# Side-chain changes in a minibinder against the mitomycin resistance protein McrB

The binder covered a surface of McrB, a protein from Pseudomonadota, where helices presented adjacent tryptophans and a patch of cysteine and valines, bordered by polar loops and basic side chains. The starting design had 65 residues. All structures and binding effects described here were computed predictions, not measurements.

Target sequence: MMPEDSPQQGETGQQRAAGKPAAPDGHGGLASLRNIGKAALADFAVLEIQTIGQLAGQDADHLYLTLCQKTRQRHDPCVHDVFAAAIHQARTGEARNWWCFTPQRKARQQDGSFPVYSPGL

Starting binder sequence: SSGDIDVDGLIEWAKEVGEKAKPLLELAEKYKAGEITPEEEEKLQKAVEALEEFDIEKALAIAAE

Predicted structure:
């Protein structure tokens, strides 16, 4: 018997989700979403988002800009990709890697439609 | 799930990061081209696992090993 029994867990926060990616009951908590680790959970706390249901109603541009404003810093644009992937999963159940959203975000940076945080404002 | 790397997005993101991500970009390009060795593919998979947790520094370090 293993001392300390490594429960295979993994179990970082896992009593909530039984391993099915697609759908805890919509309340399974933000930690069950793909791409969502400690840093993203802290960002959601700053944004006052606590549930998958709240997240499903969000807009990635708004979340990104609000995070920058509340923390008074420009976050790496890939944080927006993480938000877009999380919202997509919250709305559809489809888990995607966050960098799947990078090409369309880069296109928006190039055409000027990506939200811009102005430091010092 | 973890068998699908979404390699086109990975390449686009790695290009955006620039020099620090060059080893990762090279792995992703080899993967896309079907020219990746088994050792390189294992390294890529480990880096991708770190990216899935949004641990970018760890992913870049793994790719550069």
């Amino acid at each position: 018997m293993m001392p300390e029994d490594s429960p295979q867990q993994g179990e970082t926060g896992q009593q909530r989700a039984a391993g099915k990616p697609a759908a805890p009951d919509g309340h399974g908590g933000l930690a069950s979403l793909r791409n969502i680790g400690k840093a993203a959970l802290a960002d959601f706390a700053v944004l006052e988002i606590q549930t998958i249901g709240q997240l499903a109603g969000q807009d990635a541009d708004h979340l990104y800009l609000t995070l920058c404003q509340k923390t008074r810093q420009r976050h790496d644009p890939c944080v927006h990709d993480v938000f877009a992937a999380a919202i997509h999963q919250a709305r559809t159940g489809e888990a995607r890697n966050w960098w799947c959203f990078t090409p369309q975000r880069k296109a928006r940076q190039q055409d000027g439609s990506f939200p811009v945080y102005s430091p010092g404002l | 799930s973890s068998g699908d790397i979404d390699v086109d997005g990975l390449i686009e993101w790695a290009k955006e990061v620039g020099e620090k991500a060059k080893p990762l970009l090279e792995l992703a390009e080899k993967y896309k081209a079907g020219e990746i060795t088994p050792e390189e593919e294992e390294k890529l998979q480990k880096a991708v696992e770190a990216l899935e947790e949004f641990d970018i520094e760890k992913a870049l370090a793994i790719a550069a090993e």

Initially, binder Leu10, Val48, Leu51 and Glu52 surrounded target Trp99, while binder Trp13 and Phe54 met target Trp98. Each step changed binder residues in the current lead, the best design up to that point, and was judged against it.

## Step 1: p.Val17Gln + p.Glu53Lys

Val17, in the binder's first helix, had no stable target contact, and Glu53, ending the third, grazed target Gly37. The variant was predicted to be better able to bind and became the current lead. Lys53 hydrogen-bonded to the backbone of target Ile36 and rested against Gly37, whereas Gln17 formed no lasting contact. The salt bridge to target Lys106 passed from binder Glu12 to Glu16. Lysine's reach and hydrogen-bond donation may have helped, although its effect was not isolated.

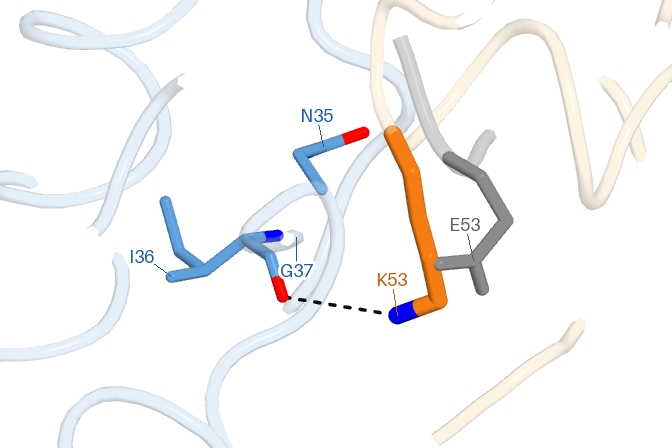
Binder p.Glu53Lys beside target Asn35, Ile36 and Gly37, with the old side chain gray, the new one orange and target residues blue. Only one of the repeated predictions is pictured each time, with dashes for its possible hydrogen bonds; the discussion ignores those that don't recur across predictions.

## Step 2: p.Asp6Met + p.Glu16Lys + p.Glu52Met + p.Lys53Pro

Asp6, in the N-terminal loop, made backbone hydrogen bonds with target Asn97 and Trp99. Glu16 and Glu52 paired with target Lys106 and Arg34, respectively, and Lys53 bonded to target Ile36. The modelled variant seemed to bind far less strongly than the current lead and was dropped. It could not be placed reliably on the target. Removing acids beside basic residues probably hurt, and proline could not supply lysine's hydrogen bond.

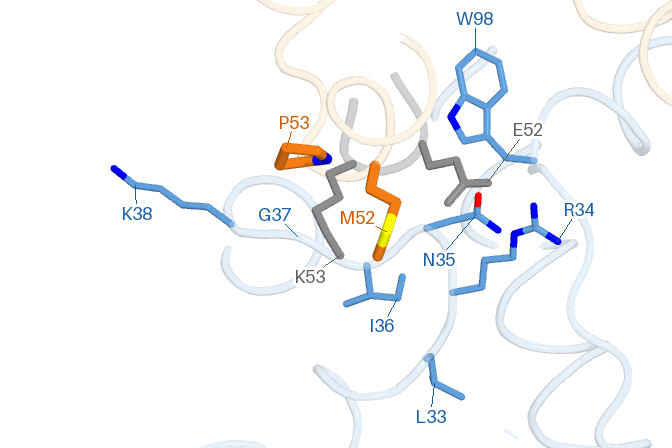
Binder p.Glu52Met and p.Lys53Pro, overlaid on the earlier pose, near target Arg34, Ile36 and Trp98.

## Step 3: p.Gly3Ala + p.Glu12Ser

Gly3, in the N-terminal loop, brushed target Arg34, while Glu12, in the first helix, no longer had a stable contact. The prediction was an improvement, and the variant became the current lead. Neither replacement added a contact, so the interface did not explain the gain. Alanine may have made the loop less flexible.

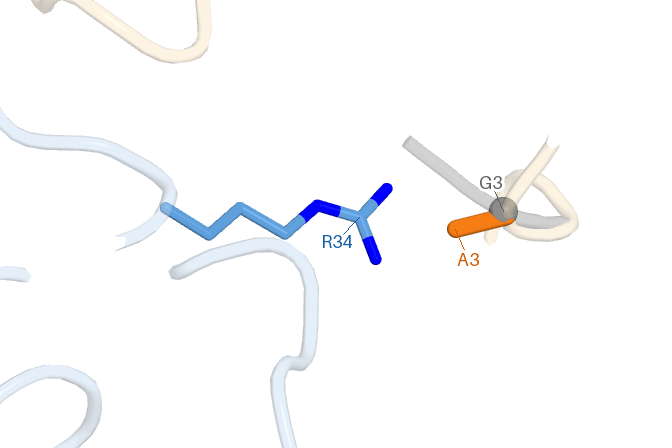
Binder p.Gly3Ala beside target Arg34.

## Step 4: p.Trp13Phe + p.Asp55Gln

Trp13, in the first helix, lay against target Trp98, and Asp55, in the loop after the third helix, had no persistent contact. With these changes, the binder's hold was expected to loosen greatly, and the current lead was kept. Phe13 still met target Trp98 and also reached Cys78, while Gln55 remained unengaged. These contacts did not account for the loss.

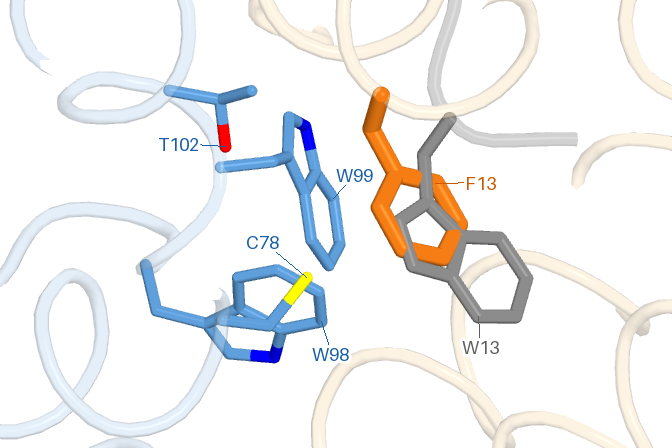
Binder p.Trp13Phe among target Cys78, Trp98, Trp99 and Thr102.

## Step 5: p.Ala3Gly + p.Lys20Arg

Ala3 lightly touched target Arg34, and Lys20, in the loop after the first helix, had no regular partner. The variant was predicted to be affinity-lowering and was set aside. Gly3 kept the faint contact and Arg20 gained none. Renewed loop flexibility was a possible cause, though the contacts offered no evidence.

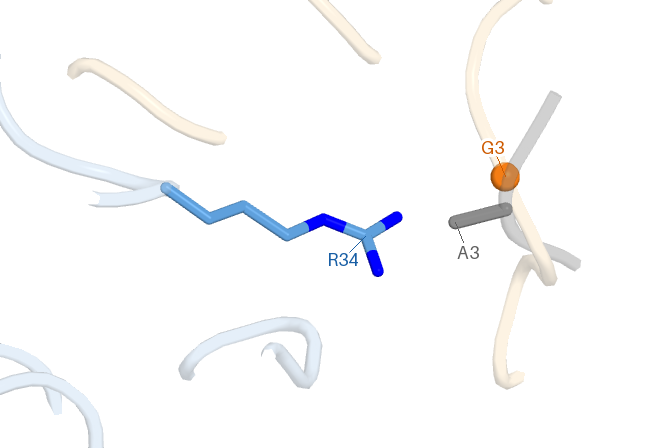
Binder p.Ala3Gly next to target Arg34.

## Step 6: p.Ala3Gly + p.Asp55Gln

Ala3 sat at the edge of target Arg34, and Asp55 had no stable contact. This variant was predicted to be less able to bind and was not retained. Contacts at both positions were unchanged. Both returns to glycine had now accompanied a decline, suggesting a preference for alanine, although each came with another change.

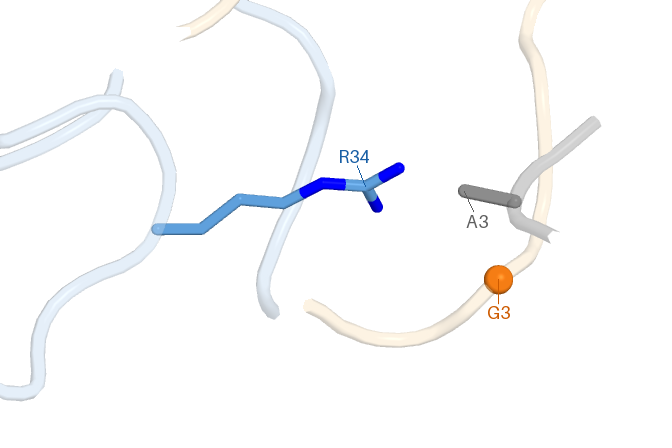
Binder p.Ala3Gly and target Arg34.

## Step 7: p.Ala3Lys + p.Asp4Glu + p.Leu10Phe + p.Glu16Asp

Ala3 and Asp4 skimmed target Arg34, with Asp4 also near target Asn97. In the first helix, Leu10 leaned on target Trp99 and Glu16 paired with target Lys106. Computed binding appeared much weaker than that of the current lead, which stayed in place. Phe10 and Asp16 kept those partners, but Lys3 and Glu4 disengaged. Binder Asp6 lost its backbone bond to target Asn97 and its packing on Trp99, despite new bonds between binder Ser12 and target Lys106. The bulkier phenylalanine or the altered loop may have displaced Asp6.

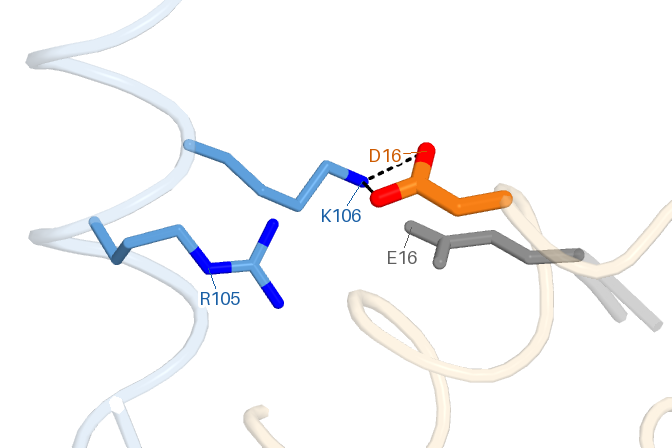
Binder p.Glu16Asp beside target Arg105 and Lys106.

## Step 8: p.Asp6Trp + p.Gly9Ile

Asp6 bonded to target Asn97 and Trp99 and lay against Cys100, while Gly9, in the first helix, just reached target Trp99. The predicted result was a large setback, and the variant was discarded. No dependable binding arrangement emerged. Large hydrophobic side chains may have crowded a stretch where the binder's backbone approached the target closely.

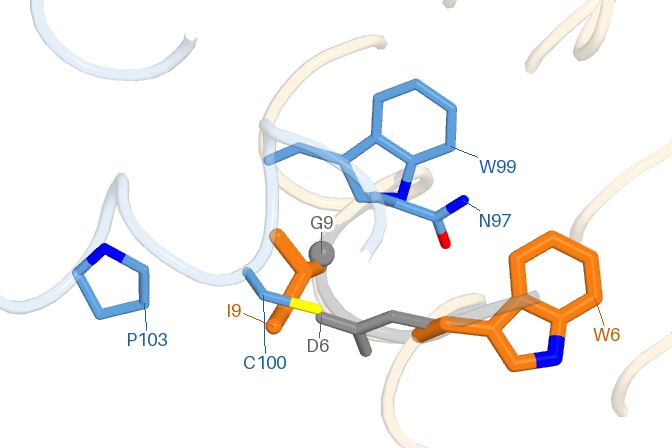
Binder p.Asp6Trp and p.Gly9Ile, overlaid on the earlier pose, near target Asn97, Trp99, Cys100 and Pro103.

## Step 9: p.Asp6Leu + p.Leu51Asp

Asp6 adjoined target Asn97, Trp99 and Cys100. Leu51, in the third helix, contacted both target tryptophans and made a backbone hydrogen bond with Trp98. The binder's grip was predicted to slacken sharply with this pair, so the current lead stood. The variant's position on the target was uncertain. The changes put a hydrophobic group at a polar site and a charge against aromatic rings, either of which could have been costly.

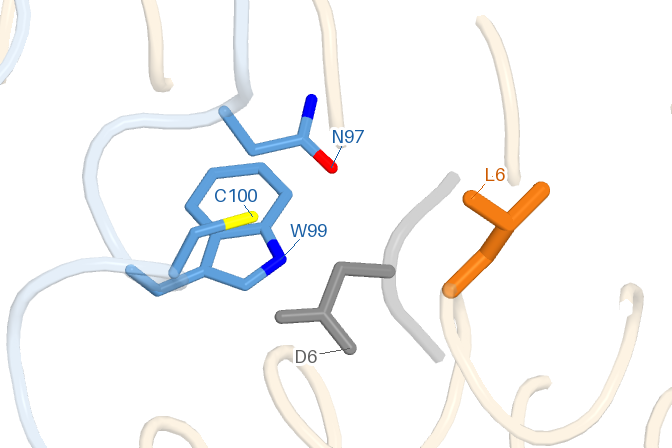
Binder p.Asp6Leu, overlaid on the earlier pose, near target Asn97, Trp99 and Cys100.

## Step 10: p.Asp4Ser + p.Ile5Pro + p.Glu52Asp + p.Phe54Tyr

Asp4 and Ile5 made glancing contacts around target Asn97, and Glu52 bridged to target Arg34 and bonded to Asn97 and Trp98. Phe54, just beyond the third helix, covered target Asp76, Cys78, Val79, Val82 and Trp98. The variant was predicted to be strongly affinity-lowering and was dropped. The model could not seat it convincingly. Proline may have distorted the loop, aspartate shortened the acid's reach, or tyrosine's hydroxyl disturbed a largely nonpolar patch.

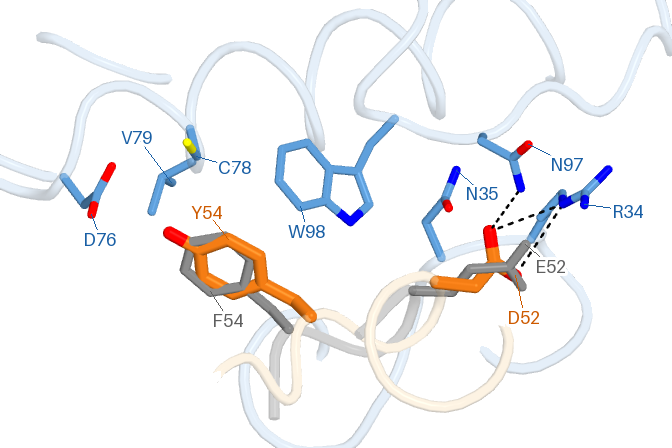
Binder p.Phe54Tyr and p.Glu52Asp near target Arg34, Cys78, Val79, Asn97 and Trp98.

## Step 11: p.Ala3Gly + p.Leu51Glu + p.Glu52Gln + p.Phe54Tyr

Ala3 brushed target Arg34, Leu51 met both target tryptophans, Glu52 paired with target Arg34, and Phe54 covered the target's cysteine and valine patch. The variant was predicted to be far less able to bind and was not kept. It lacked a trustworthy bound arrangement. As in step 9, an acid replacing Leu51 was a plausible cause, though the other changes could have contributed.

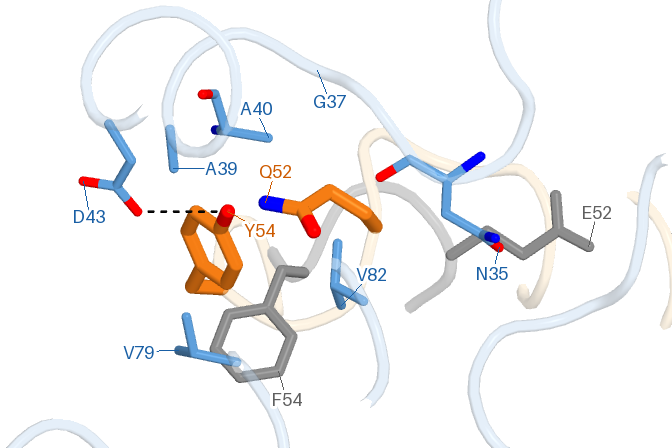
Binder p.Phe54Tyr and p.Glu52Gln near target Asn35, Ala39, Val79 and Val82.

## Step 12: p.Leu10Phe + p.Leu51His

Both leucines pressed against target Trp99, and Leu51 also engaged target Trp98. In the model, the variant seemed to bind much less strongly than the current lead, which was retained. His51 preserved the leucine's contacts, but Phe10 left target Trp99, and binder Asp6 lost its backbone bonds to target Asn97 and Trp99. The rigid rings may have fitted poorly around the tryptophan and shifted the neighboring loop.

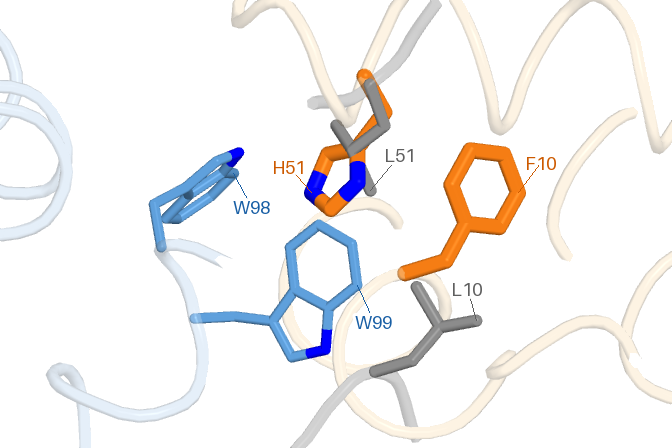
Binder p.Leu51His and p.Leu10Phe beside target Trp98 and Trp99.

## Step 13: p.Glu52Gln + p.Phe54Met

Glu52 engaged target Arg34, Asn97, Trp98 and Trp99, while Phe54 spanned the patch around target Val79. The predicted effect was about neutral, and the current lead was unchanged. Gln52 lost the salt bridge but stayed on target Asn97 and Trp99, and Met54 covered only target Val82 and Trp98. New backbone bonds from binder Asp4 and Ile5 to target Asn97 and Trp99, respectively, may have compensated. Glutamine's similar length and methionine's nonpolar character probably made the pair tolerable.

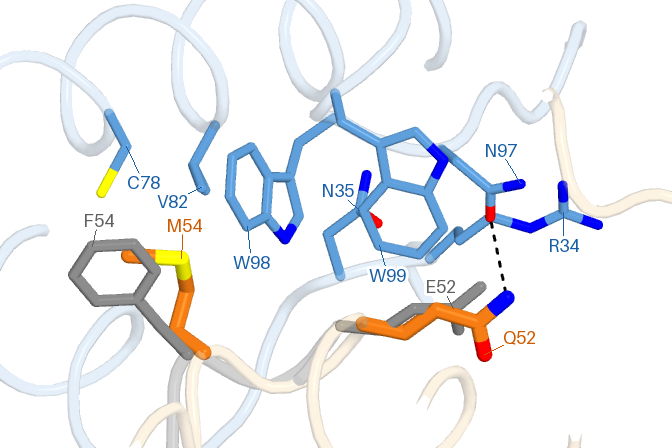
Binder p.Glu52Gln and p.Phe54Met near target Arg34, Val82, Asn97, Trp98 and Trp99.

## Step 14: p.Trp13Phe + p.Lys15Glu + p.Ala50Pro + p.Asp55Gln

Trp13 rested on target Trp98. Lys15 in the first helix, Ala50 in the third and Asp55 had no stable contacts. With these changes, the hold was predicted to tighten, and the variant became the current lead. Phe13 added target Cys78, Glu15 grazed target Lys106, and Pro50 and Gln55 stayed unengaged. Binder Asp6 gained a salt bridge to target Arg96, binder Ser12 reached target Pro103 and Lys106, and binder Glu16 switched its salt bridge to target Arg105.

Only p.Lys15Glu and p.Ala50Pro distinguished this variant from that of step 4, so one or both reversed the outcome. Glutamate may have suited the target's basic rim, or proline may have adjusted the third helix.

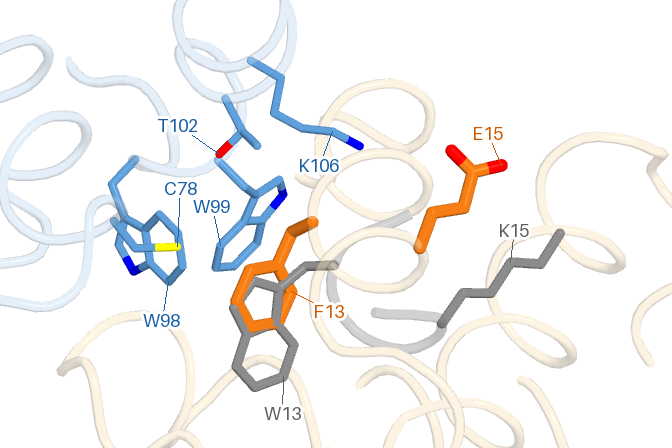
Binder p.Trp13Phe and p.Lys15Glu near target Cys78, Trp98 and Lys106.

## Step 15: p.Leu10Tyr + p.Phe13Val + p.Gln17Met + p.Leu51Met

Leu10 and Leu51 flanked target Trp99, Phe13 contacted target Cys78 and Trp98, and Gln17 just reached target Cys78. The variant was computed to be markedly affinity-lowering and was discarded. No reliable placement was found. Although the replacements were largely hydrophobic, their different shapes probably spoiled the fit around the tryptophans.

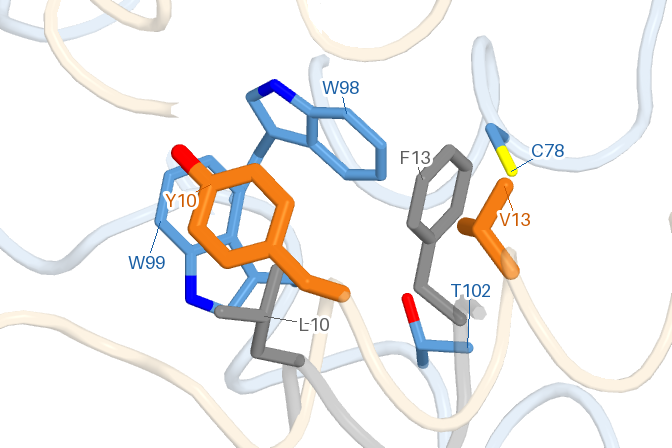
Binder p.Phe13Val and p.Leu10Tyr, overlaid on the earlier pose, near target Cys78, Trp98 and Trp99.

## Step 16: p.Phe54Tyr + p.Ile56Asn

Phe54 stretched from target Asp76 across the valines to Trp98, and Ile56, in the fourth helix, skimmed target Asp76. The variant was predicted to be less able to bind, and the current lead remained. Tyr54 kept target Cys78 and the valines but exchanged Asp76 and Trp98 for Ala39, while Asn56 made only faint contacts. Binder Phe13 lost target Cys78, and binder Glu52 lost its backbone bond to target Trp98. Accommodating the hydroxyl may have shifted the binder, though asparagine could also have been responsible.

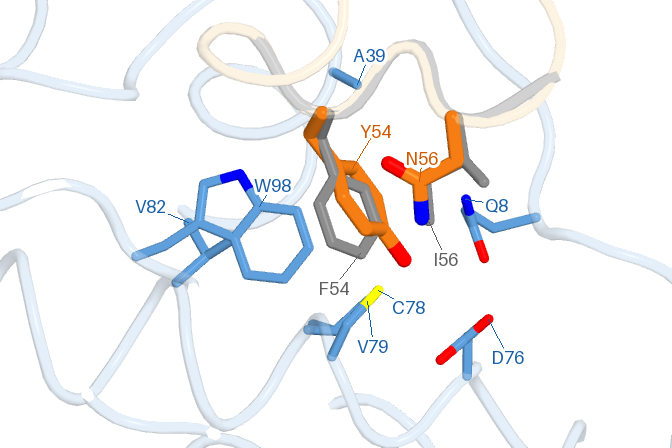
Binder p.Phe54Tyr and p.Ile56Asn, with the old binder overlaid on the new pose, near target Ala39, Asp76, Cys78, Val79, Val82 and Trp98.

## Step 17: p.Leu10Thr + p.Phe13Asp

Leu10 lay against target Trp99, and Phe13 against target Cys78 and Trp98. Predicted binding appeared far weaker than that of the current lead, and the variant was dropped. How it would sit on the target was unresolved. Smaller polar side chains probably left the tryptophans poorly covered and brought a charge into nonpolar surroundings.

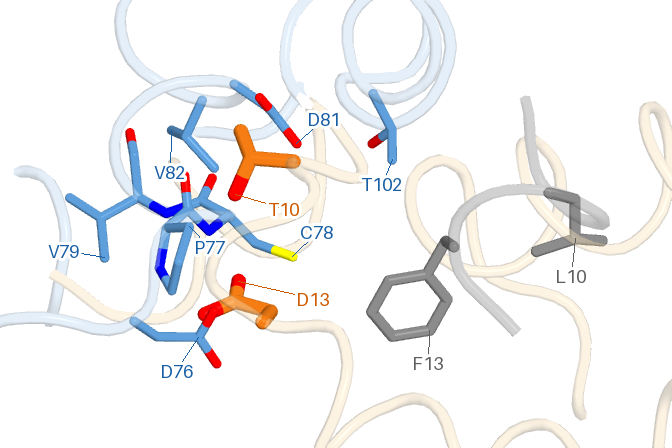
Binder p.Phe13Asp and p.Leu10Thr, overlaid on the earlier pose, near target Asp76, Cys78, Val82 and Thr102.

## Step 18: p.Leu10Phe + p.Ser12Tyr + p.Glu16Asp + p.Leu51Tyr

Leu10 and Leu51 bracketed target Trp99, Ser12 touched target Pro103 and bonded to Lys106, and Glu16 paired with target Arg105. The prediction amounted to a major setback, and the current lead was kept. The variant could not be positioned with confidence. The added rings may have overfilled the interface, and aspartate may have fallen short of the arginine.

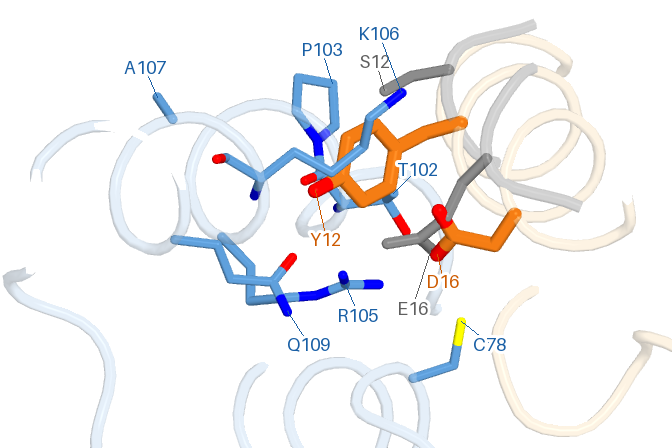
Binder p.Glu16Asp and p.Ser12Tyr, overlaid on the earlier pose, near target Pro103, Arg105 and Lys106.

## The resulting design

The best design overall came from step 14 and carried p.Gly3Ala + p.Glu12Ser + p.Trp13Phe + p.Lys15Glu + p.Val17Gln + p.Ala50Pro + p.Glu53Lys + p.Asp55Gln. It was predicted to bind far better than the starting design, through a confidently modelled interface.

Final binder sequence: SSADIDVDGLISFAEEQGEKAKPLLELAEKYKAGEITPEEEEKLQKAVEPLEKFQIEKALAIAAE

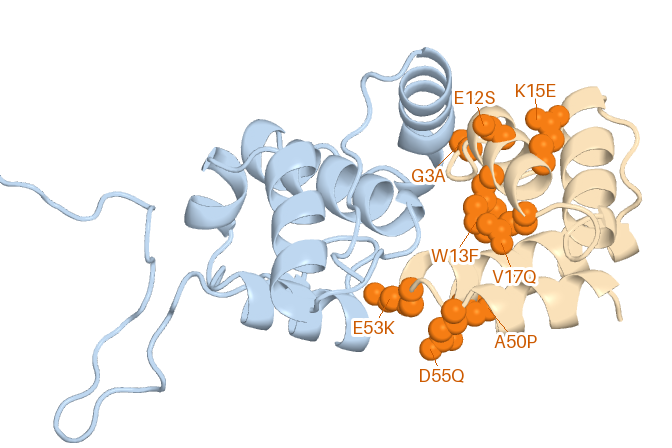
The whole final complex, with the target pale blue, the binder pale orange and side chains differing from the start as orange spheres.

## What the target asked of a binder

The predictions favored a closely fitted nonpolar center around target Trp98 and Trp99, supplied by binder Leu10, Phe13, Val48, Leu51 and Phe54. Position 13 suited an aromatic ring, with phenylalanine's success depending on accompanying changes. Position 54 suited a nonpolar side chain over target Cys78, Val79 and Val82, and methionine was tolerated there alongside binder Gln52.

At the basic rim, the predictions favored acids: binder Asp4 and Glu52 facing target Arg34, Asp6 facing target Arg96, and Glu16 facing target Arg105. The Glu52 salt bridge appeared dispensable in at least one combination. Binder Ser12 and Lys53 offered hydrogen bonds to target Lys106 and Ile36, respectively, and alanine seemed preferable to glycine at binder position 3.

Because changes always came in groups, these preferences remained inferences. The predictions argued against replacing binder Leu10 or Leu51, placing a hydrophobic residue at position 6 or tyrosine at 54, shortening or reversing the acid at 16, and introducing charge into the nonpolar center.